# Reading an interface, one change at a time: a binder for a PIN-like protein

The target is a DUF5615 family PIN-like protein from Hymenobacter.

Target sequence: MPEFLIDANLPKRLRFWHNESCIFLPDDEWHDSLVWNYAHAHNLTIVTKDGDFEKLALGSGPPVVIILCVGRASRQEMWSILQHWWAAARDASRQPDCRLVRIFPDCIEVVESASLIF

Starting binder, 71 residues: MPRARPYAAIDPAALARGGFASYTIGPDGVVVRNREGRVIAVFPARTARERRRIAAEIRRHIRRYLRRLAQ

The two are predicted to dock like this:
């Protein structure tokens, strides 16, 4: 079963995707709501540069969202950032209470539901 | 820019009172913030393995506290 849904605006040729169980969106014609509903139905973690998913992750999650907050990073810079932080972000995204992981060039931020009500 | 100061140990009651909502894993360690974004704890760590271990420890403390409240 795949674990990650990789947004169409991310480089598909980054080698670290080869070590992950990923589905790549076939193109960028999917509206955010379709991407969200697909990830929900298939228990996928969304990986994207699109910050608009942040509100969905915090308001309606699961699914978990990993947002690359890397600005105008080149492909080489993005590769370097992910090589450094991806493992930590992936591990955080697997935790039951995780809703959102934000990857920055120099850190990650993990947001977990503090909801005490199940 | 000032760094958050380290704390000696994780206190589950302090995390719960802070309304634990987020933590940042960076090169100098793990910083825990409440929902208002204020720093409530800092755990120094220098390796990715140590940073992950600390983050897992924080999550375990929160879960333990929630179980006590649910009983």
């Amino acid at each position: 079963m795949p674990e990650f849904l990789i947004d169409a605006n991310l480089p598909k040729r980054l080698r670290f995707w080869h070590n992950e169980s990923c589905i790549f969106l076939p193109d960028d014609e999917w509206h955010d709501s379709l991407v969200w509903n697909y990830a929900h139905a298939h228990n996928l973690t969304i990986v994207t540069k699109d910050g608009d998913f942040e509100k969905l992750a915090l308001g309606s999650g699961p699914p978990v969202v990993i947002i690359l907050c890397v600005g105008r990073a080149s492909r080489q810079e993005m590769w370097s950032i992910l090589q450094h932080w991806w493992a930590a972000a992936r591990d955080a995204s697997r935790q039951p209470d995780c809703r959102l992981v934000r990857i920055f060039p120099d850190c990650i931020e993990v947001v977990e539901s503090a909801s005490l009500i199940f | 820019m000032p760094r958050a100061r380290p704390y000696a140990a994780i206190d589950p009651a302090a995390l719960a009172r802070g309304g634990f909502a987020s933590y940042t894993i960076g090169p100098d360690g793990v910083v825990v913030r409440n929902r208002e974004g204020r720093v409530i704890a800092v755990f120094p760590a220098r390796t990715a393995r140590e940073r992950r271990r600390i983050a897992a420890e924080i999550r375990r403390h929160i879960r333990r506290y929630l179980r006590r409240l649910a009983q």

Every structure and every outcome below is computed, not measured, and any of them may turn out to be mistaken.

## Strand 1 and the loops beside it

Does I25F improve binding to the target? Residue 25 of the binder sits in its first strand, and the change swaps a branched aliphatic side chain for a larger aromatic one.

Prediction: No, it makes binding far worse. In the starting design, I25 pairs backbone to backbone with the target's I108 and rests its side chain against that same residue. With F25, the model no longer settles on a dependable placement for the residue. The likely reason is size: the flat, bulky ring may not fit where isoleucine did. The starting design remains the best design so far.

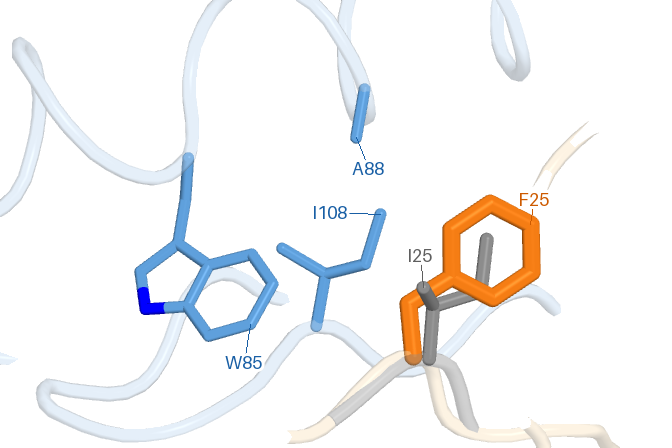
Close-up of I25F, with the old side chain in gray, the new one in orange and target residues W85, A88 and I108 in blue. Each close-up shows one of several predicted models, with close polar atoms joined by dashes; some don't hold up in repeat predictions, and the text doesn't count them.

Tell me if T24P compromises binding. T24 is the binder residue just before I25, in the same strand.

Prediction: Yes, binding is badly compromised. T24 rests on the target's C107, and with P24 that contact can no longer be placed with any confidence. Proline has no backbone N–H to donate and bends poorly into a strand, so it probably disturbs the edge that lies along the target. The starting design still stands.

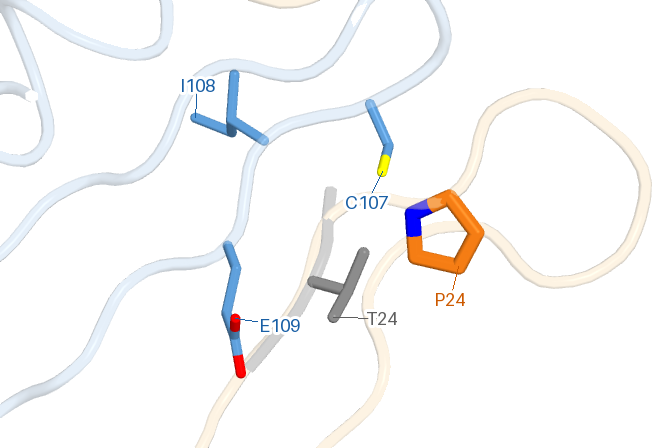
Close-up of T24P, the variant laid onto the earlier design's pose, with target residues C107, I108 and E109.

Before I put P27K, F43Y and I62V on the order sheet, tell me: do they hurt binding to the target? P27 is in the loop after strand 1, F43 is in another loop, and I62 is in helix 2.

Prediction: No, together they actually help. P27 packs against the target's W85, while K27 makes only light contact with W85 and D106. Neither residue 43 nor residue 62 holds a steady target contact before or after. Elsewhere, the binder's R63 now also leans on P96 of the target. A lysine near the acidic D106 is plausible chemistry, but three changes arrived together and none can be given the credit. This variant, with all three changes, becomes the best design so far.

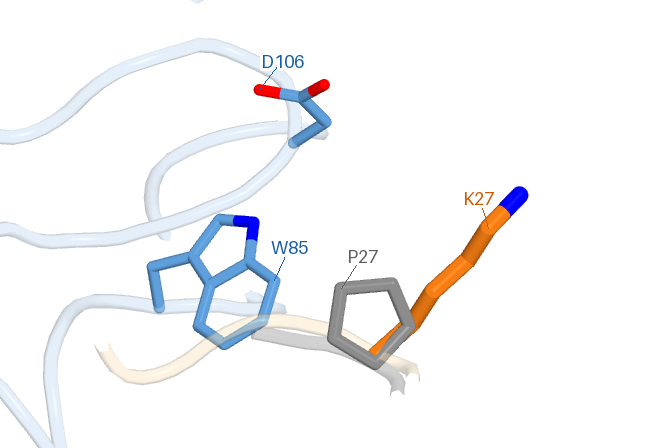
Close-up of P27K, with target residues W85 and D106.

Would the G19Y and Y23I variant outcompete the best design so far for the target? G19 is in the loop leading into strand 1, and Y23 is within the strand.

Prediction: No, plausibly it would lose, and by a wide margin. G19 only brushes the target's I117. Y23 does more: it pairs through its backbone with V110 and lays its ring against V110 and E112. In the variant, neither new side chain has a placement to trust. Isoleucine lacks tyrosine's broad aromatic face and its hydroxyl, which may matter here, though the added bulk at 19 could be equally to blame. The best design so far is unchanged.

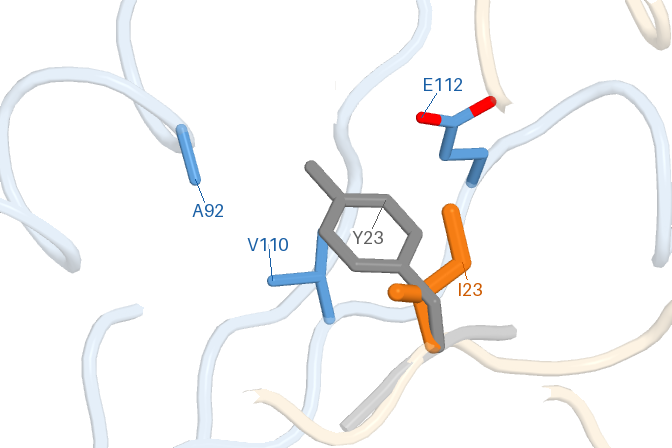
Close-up of Y23I, with target residues A92, V110 and E112.

Does V32P improve binding to the target? V32 lies in the binder's second strand.

Prediction: Yes. Residue 32 has no steady contact with the target either as valine or as proline, so any effect must be indirect. Around it, T24 shifts its packing from C107 to E109, and R63 gives up its contact with P96. That is a trade, not an obvious gain, and the contacts don't explain the improvement. P32 is carried forward in the new best design so far.

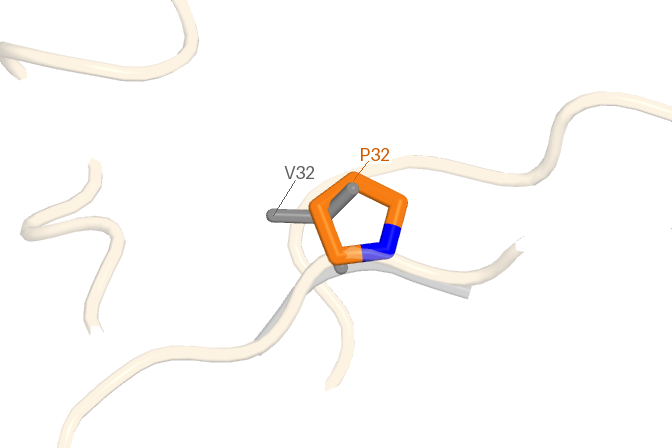
Close-up of V32P, where no target residue is close enough to be drawn.

Tell me if S22L compromises binding. S22 sits in strand 1, between A21 and Y23.

Prediction: Yes, binding is compromised. S22 packs on the target's V111; L22 turns up against E109 instead, and the whole binder shifts in the model. Y23 picks up a hydrogen bond to E112, but L66 in helix 2 loses its packing on I117. A large greasy side chain beside a charged glutamate is a poor match, which may be why the shift costs more than it returns. S22 stays.

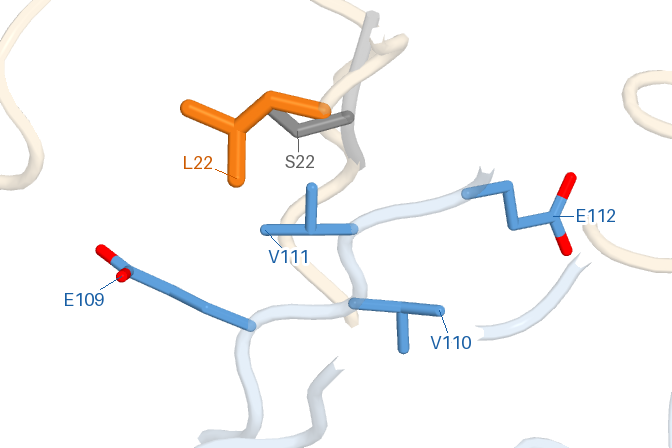
Close-up of S22L, with target residues E109, V110, V111 and E112.

Before I put I25H on the order sheet, tell me: does it hurt binding to the target? This returns to the strand position that faces I108.

Prediction: Yes, binding suffers severely. Yet H25 keeps both the backbone pairing with I108 and the packing against it. The losses are at a distance: Y23 no longer packs on E112, nor L66 on I117. Histidine is more polar than isoleucine, so it is probably a weaker partner for the greasy I108 even while touching it. The best design so far keeps I25.

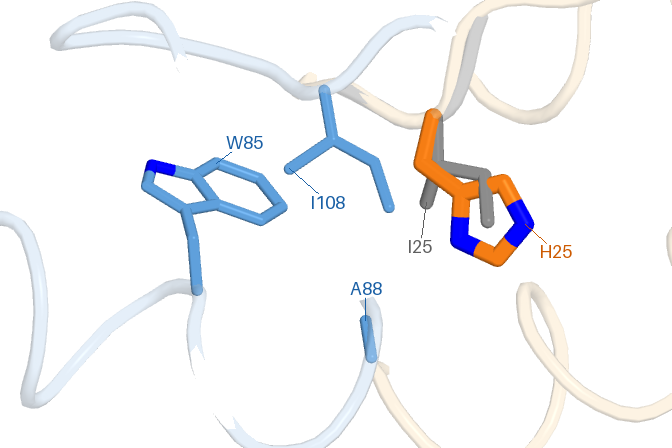
Close-up of I25H, with target residues W85, A88 and I108.

## The turn after the strand, and the helices behind

Would the A14R and K27R variant outcompete the best design so far for the target? A14 is in the binder's first helix, and K27 is the loop residue introduced earlier.

Prediction: Yes, plausibly it would. Where K27 only grazed W85 and D106, R27 forms a hydrogen bond with the target's H84 and packs on both H84 and W85. Arginine's flat, charged end can bond and stack on aromatic rings, which suits this pair. R14 touches nothing steadily, just like A14, but since the two came together, the gain can't be assigned to R27 alone. Both changes join the new best design so far.

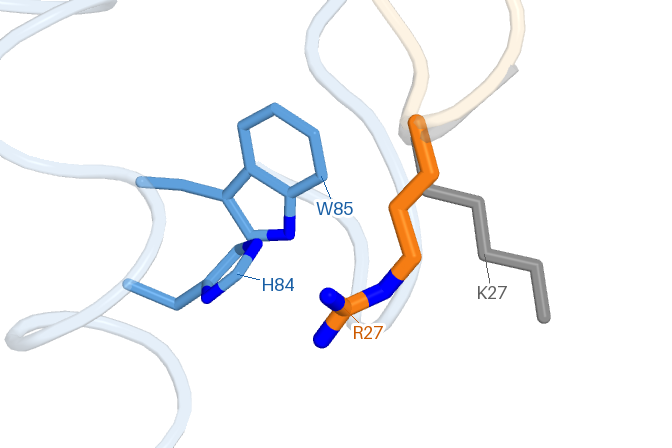
Close-up of K27R, with target residues H84 and W85.

Does I25E improve binding to the target? The change puts a negative charge in the middle of strand 1.

Prediction: No, it makes binding far worse. I25 pairs with and packs on I108. E25 slides to a different register, with its backbone pairing with V110 and E112 and its side chain packing on V111, and the binder's pose moves with it. S22 also loses a hydrogen bond to E109. The new glutamate now sits near the target's E109, and two like charges repel, a likely part of the cost. I25 is kept.

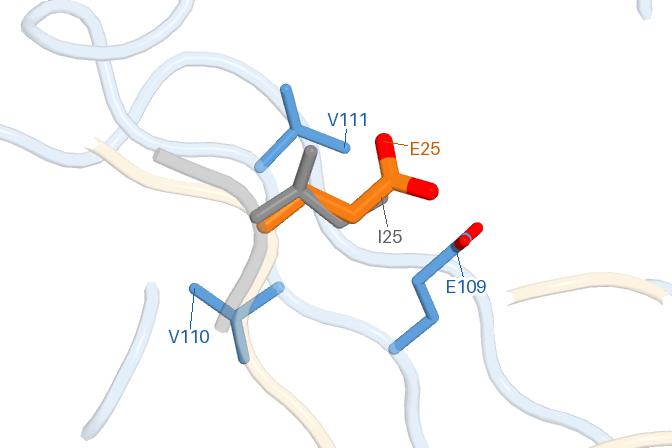
Close-up of I25E, the old binder laid onto the new pose, with target residues E109, V110 and V111.

Tell me if Y23K compromises binding. Here the strand's tyrosine gives way to a long, positively charged chain.

Prediction: Yes, binding is compromised. K23 retains the backbone pairing with V110 and some packing on it, and even gains a salt bridge with the target's E112, where Y23 had packed. T24 moves its packing from E109 back to C107. On paper a salt bridge sounds like an upgrade, but it seems not to repay the loss of the aromatic ring's broad surface. The best design so far keeps Y23.

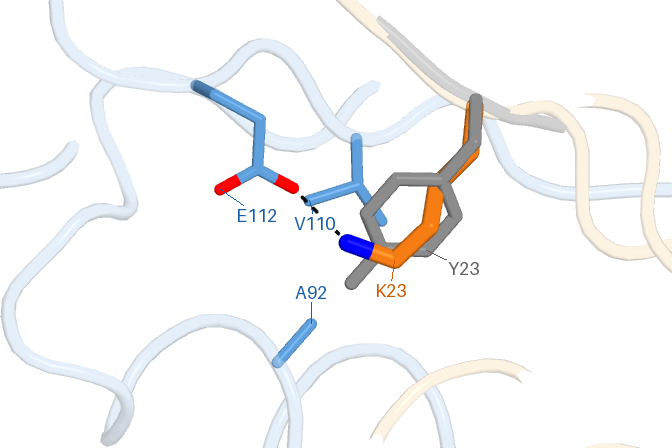
Close-up of Y23K, with target residues A92, V110 and E112.

Before I put H61R on the order sheet, tell me: does it hurt binding to the target? H61 is in the binder's second helix.

Prediction: No, it actually helps. Neither H61 nor R61 has a steady contact with the target, and no other contact changes notably. The interface therefore offers no explanation, and it is better to leave the cause open than to invent one. R61 goes into the new best design so far.

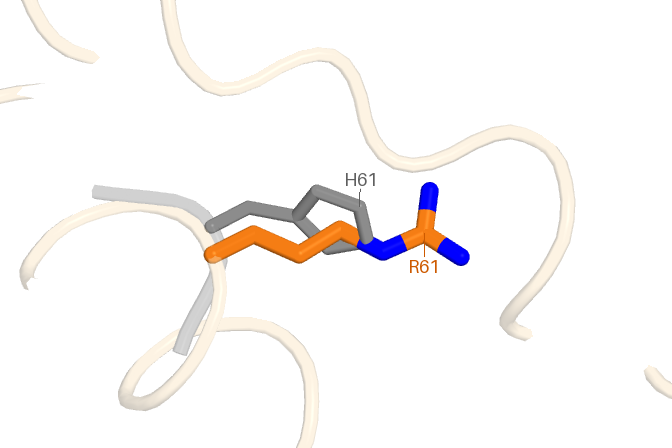
Close-up of H61R, where no target residue is close enough to be drawn.

Would the A21I variant outcompete the best design so far for the target? A21 opens strand 1, next to S22.

Prediction: No, plausibly it would lose. A21 contributes a backbone hydrogen bond with the target's E112. I21 keeps that bond and adds packing on A114, so the contact list actually looks richer. The extra bulk may strain a spot that suits a small side chain, although no contact shows this directly. A21 remains in place.

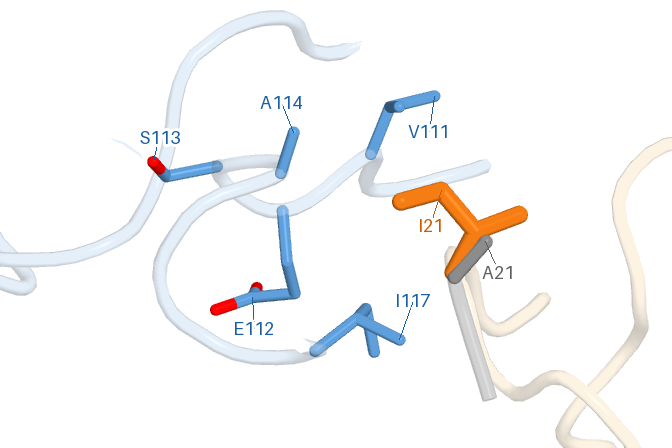
Close-up of A21I, with target residues V111, E112, S113, A114 and I117.

Does the pairing of I25N and R52F improve binding to the target? I25 is the strand residue at I108, and R52 is on helix 2.

Prediction: No, it makes binding far worse. N25 still pairs with and packs on I108. R52 holds a salt bridge with the target's D91; F52 loses it and packs on A87, A88 and D91 instead. A polar side chain against I108 and a lost charge pair are both plausible costs, and this variant cannot separate them. The best design so far is unchanged.

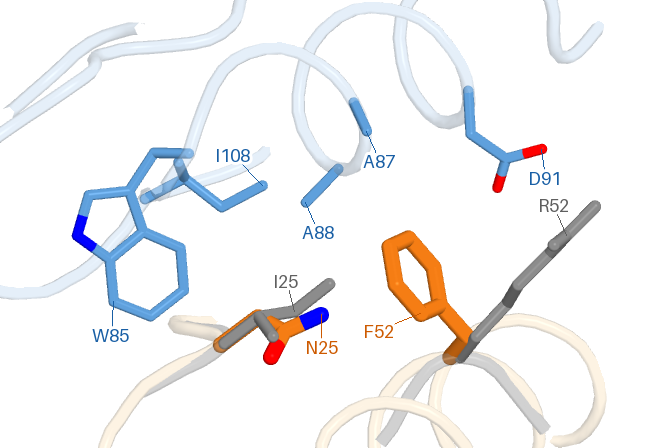
Close-up of I25N and R52F, with target residues W85, A87, A88, D91 and I108.

## Helix 2 and the strand it backs

Tell me if R59M compromises binding. R59 also sits on helix 2.

Prediction: No, binding is intact, at about the same level. R59 packs on the target's Q95, while M59 packs on E112. F20 gains packing on L116 and R52 on A88, but R52 also comes close to the target's R90, a like charge, and Y23 loses its packing on E112. These gains and losses may roughly cancel. With no clear advantage, M59 is not carried forward.

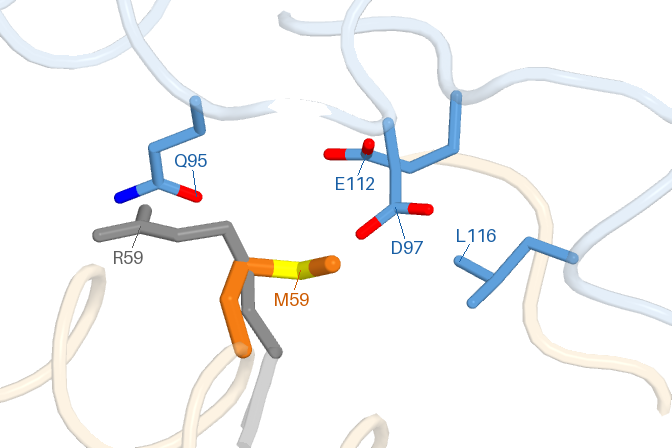
Close-up of R59M, with target residues Q95, D97, E112 and L116.

Before I put A21V and T24S on the order sheet, tell me: do they hurt binding to the target? Both residues are in strand 1.

Prediction: Yes, binding suffers. V21 keeps the backbone hydrogen bond with E112, and S24 touches I108 and E109 as lightly as T24 did. The contacts show no difference that accounts for the result. Added bulk at 21 is one possible cause, but the two changes cannot be told apart here. A21 and T24 both stay.

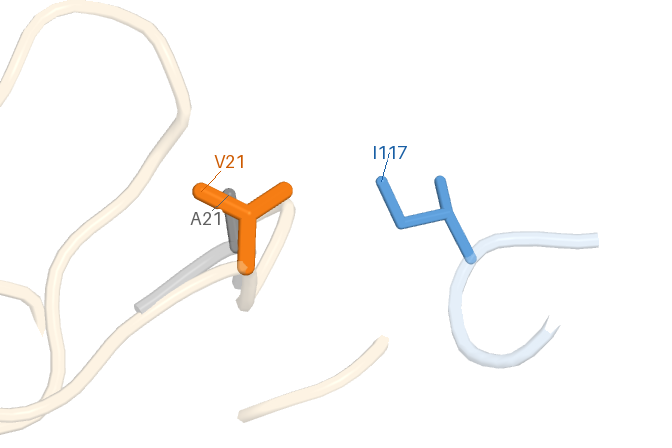
Close-up of A21V, with target residue I117.

Would the T24K, I25E and G26L variant outcompete the best design so far for the target? These are three neighbors at the end of strand 1.

Prediction: No, plausibly it would lose, and heavily. T24 lightly touches I108 and E109, I25 pairs with and packs on I108, and G26 grazes W85, D106 and C107. None of the three replacements can be placed reliably. Putting a charged glutamate where isoleucine met I108 probably contributes, but the share of each change is unknown. The best design so far holds.

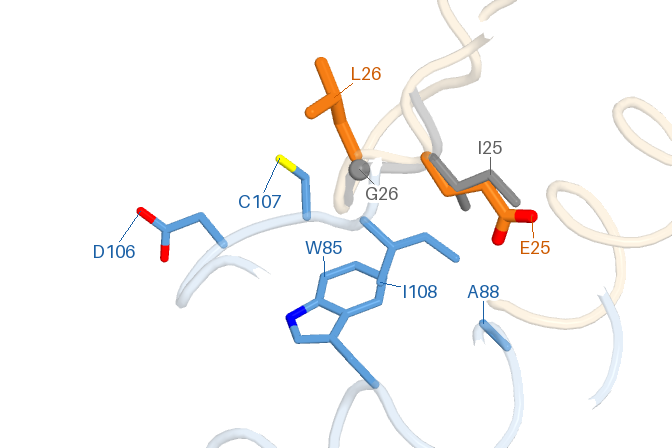
Close-up of I25E and G26L, the variant laid onto the earlier design's pose, with target residues W85, A88, D106, C107 and I108.

Does the combination of A16K, I25F and R52K improve binding to the target? A16 is in helix 1, I25 in strand 1 and R52 in helix 2.

Prediction: No, it makes binding worse. Much looks sound: K16 gains packing on the target's F118, F25 still pairs with and packs on I108, and K52 keeps the salt bridge with D91. But the pose shifts. F20 trades E112 for S115 and F118, A21's backbone bonds with S115 instead of E112, and S22 drops V111. The larger ring at 25 may drive that shift, though three changes at once leave this uncertain. None is kept.

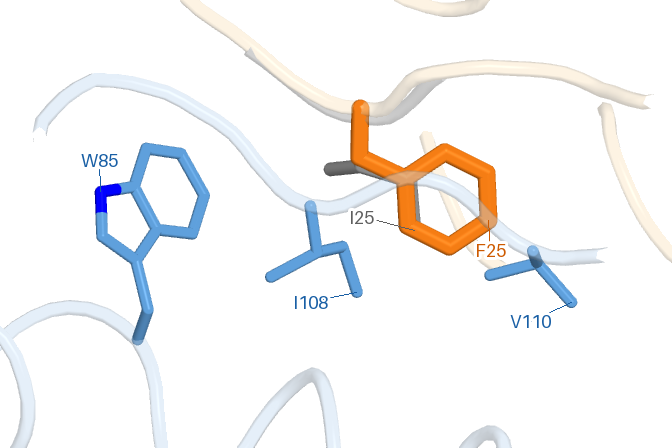
Close-up of I25F, with target residues W85, I108 and V110.

Tell me if V62E, R63E and L66Q together compromise binding. All three lie along helix 2.

Prediction: Yes, binding is badly compromised. R63 packs on the target's P96 and forms a salt bridge with D97; E63 has no steady contact. E62 lightly touches E112, Q66 loses L66's light touch on L116, and F20 stops packing on E112. Two new negative charges facing an acidic patch are a likely reason, but no single change is isolated. The best design so far stays as it was.

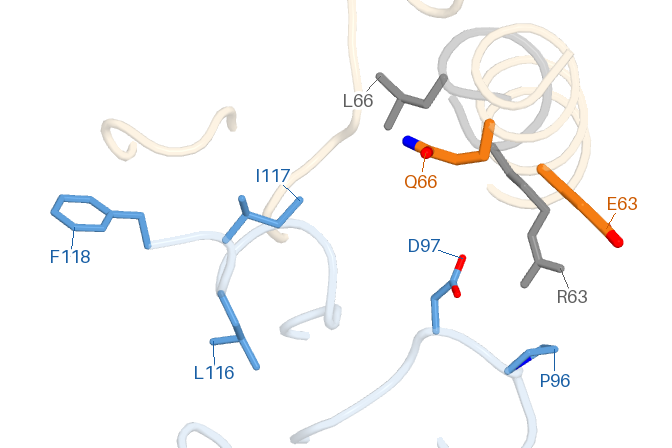
Close-up of R63E and L66Q, with target residues P96, D97, L116, I117 and F118.

Before I put L66V on the order sheet, tell me: does it hurt binding to the target? L66 is toward the far end of helix 2.

Prediction: No, it's essentially neutral. L66 brushes the target's L116, and V66 packs on it more steadily. Both side chains are greasy and suit a leucine neighbor, which may be why the swap changes so little. L66 is retained.

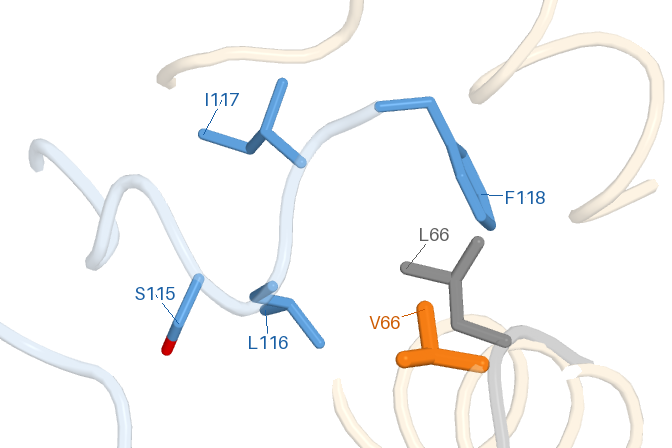
Close-up of L66V, with target residues S115, L116, I117 and F118.

The overall best is the design that gained H61R. Relative to the start it carries A14R, P27R, V32P, F43Y, H61R and I62V, and it is predicted to bind far better than the starting design.

Final binder: MPRARPYAAIDPARLARGGFASYTIGRDGVVPRNREGRVIAVYPARTARERRRIAAEIRRRVRRYLRRLAQ

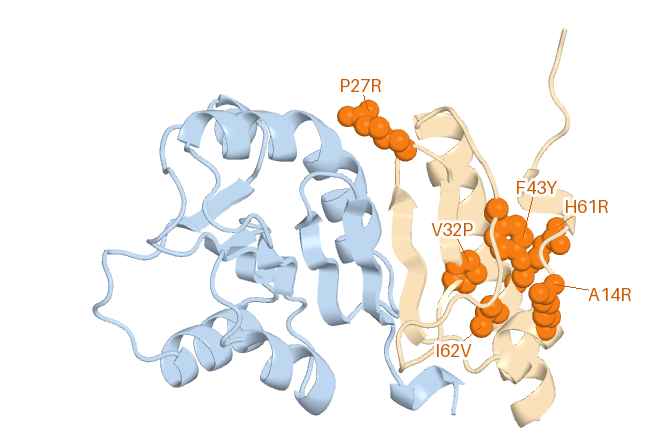
The whole final complex, target in pale blue and binder in pale orange, with the side chains that differ from the start shown as orange spheres.

## What this target wants from a binder

The predictions favor a binder whose first strand lies along the target's strand from C107 to E112. Position 25 should stay isoleucine, against I108: phenylalanine, histidine and glutamate are each predicted to be far worse alone, and asparagine fares badly alongside another change. Position 23 favors tyrosine over lysine, even when lysine gains a salt bridge; isoleucine was tried only with a second change. Position 22 favors small serine over leucine, and position 21 favors alanine over isoleucine, with valine doubtful because it came with T24S. Proline at 24 is best avoided.

Around that strand, the target's acidic residues favor positive charge. Arginine at 52 meets D91, and arginine at 63 meets D97; the variants that removed these charges did poorly, but always with other changes. Arginine at 27 looks well suited to H84 and W85, with the same caution. Position 59 tolerates arginine or methionine, and position 66 accepts leucine or valine. New glutamates facing E109, E112 or D97 look risky.

Finally, V32P and H61R are each predicted to help without touching the target. Positions away from the interface deserve testing too, even when the contacts cannot say why they matter.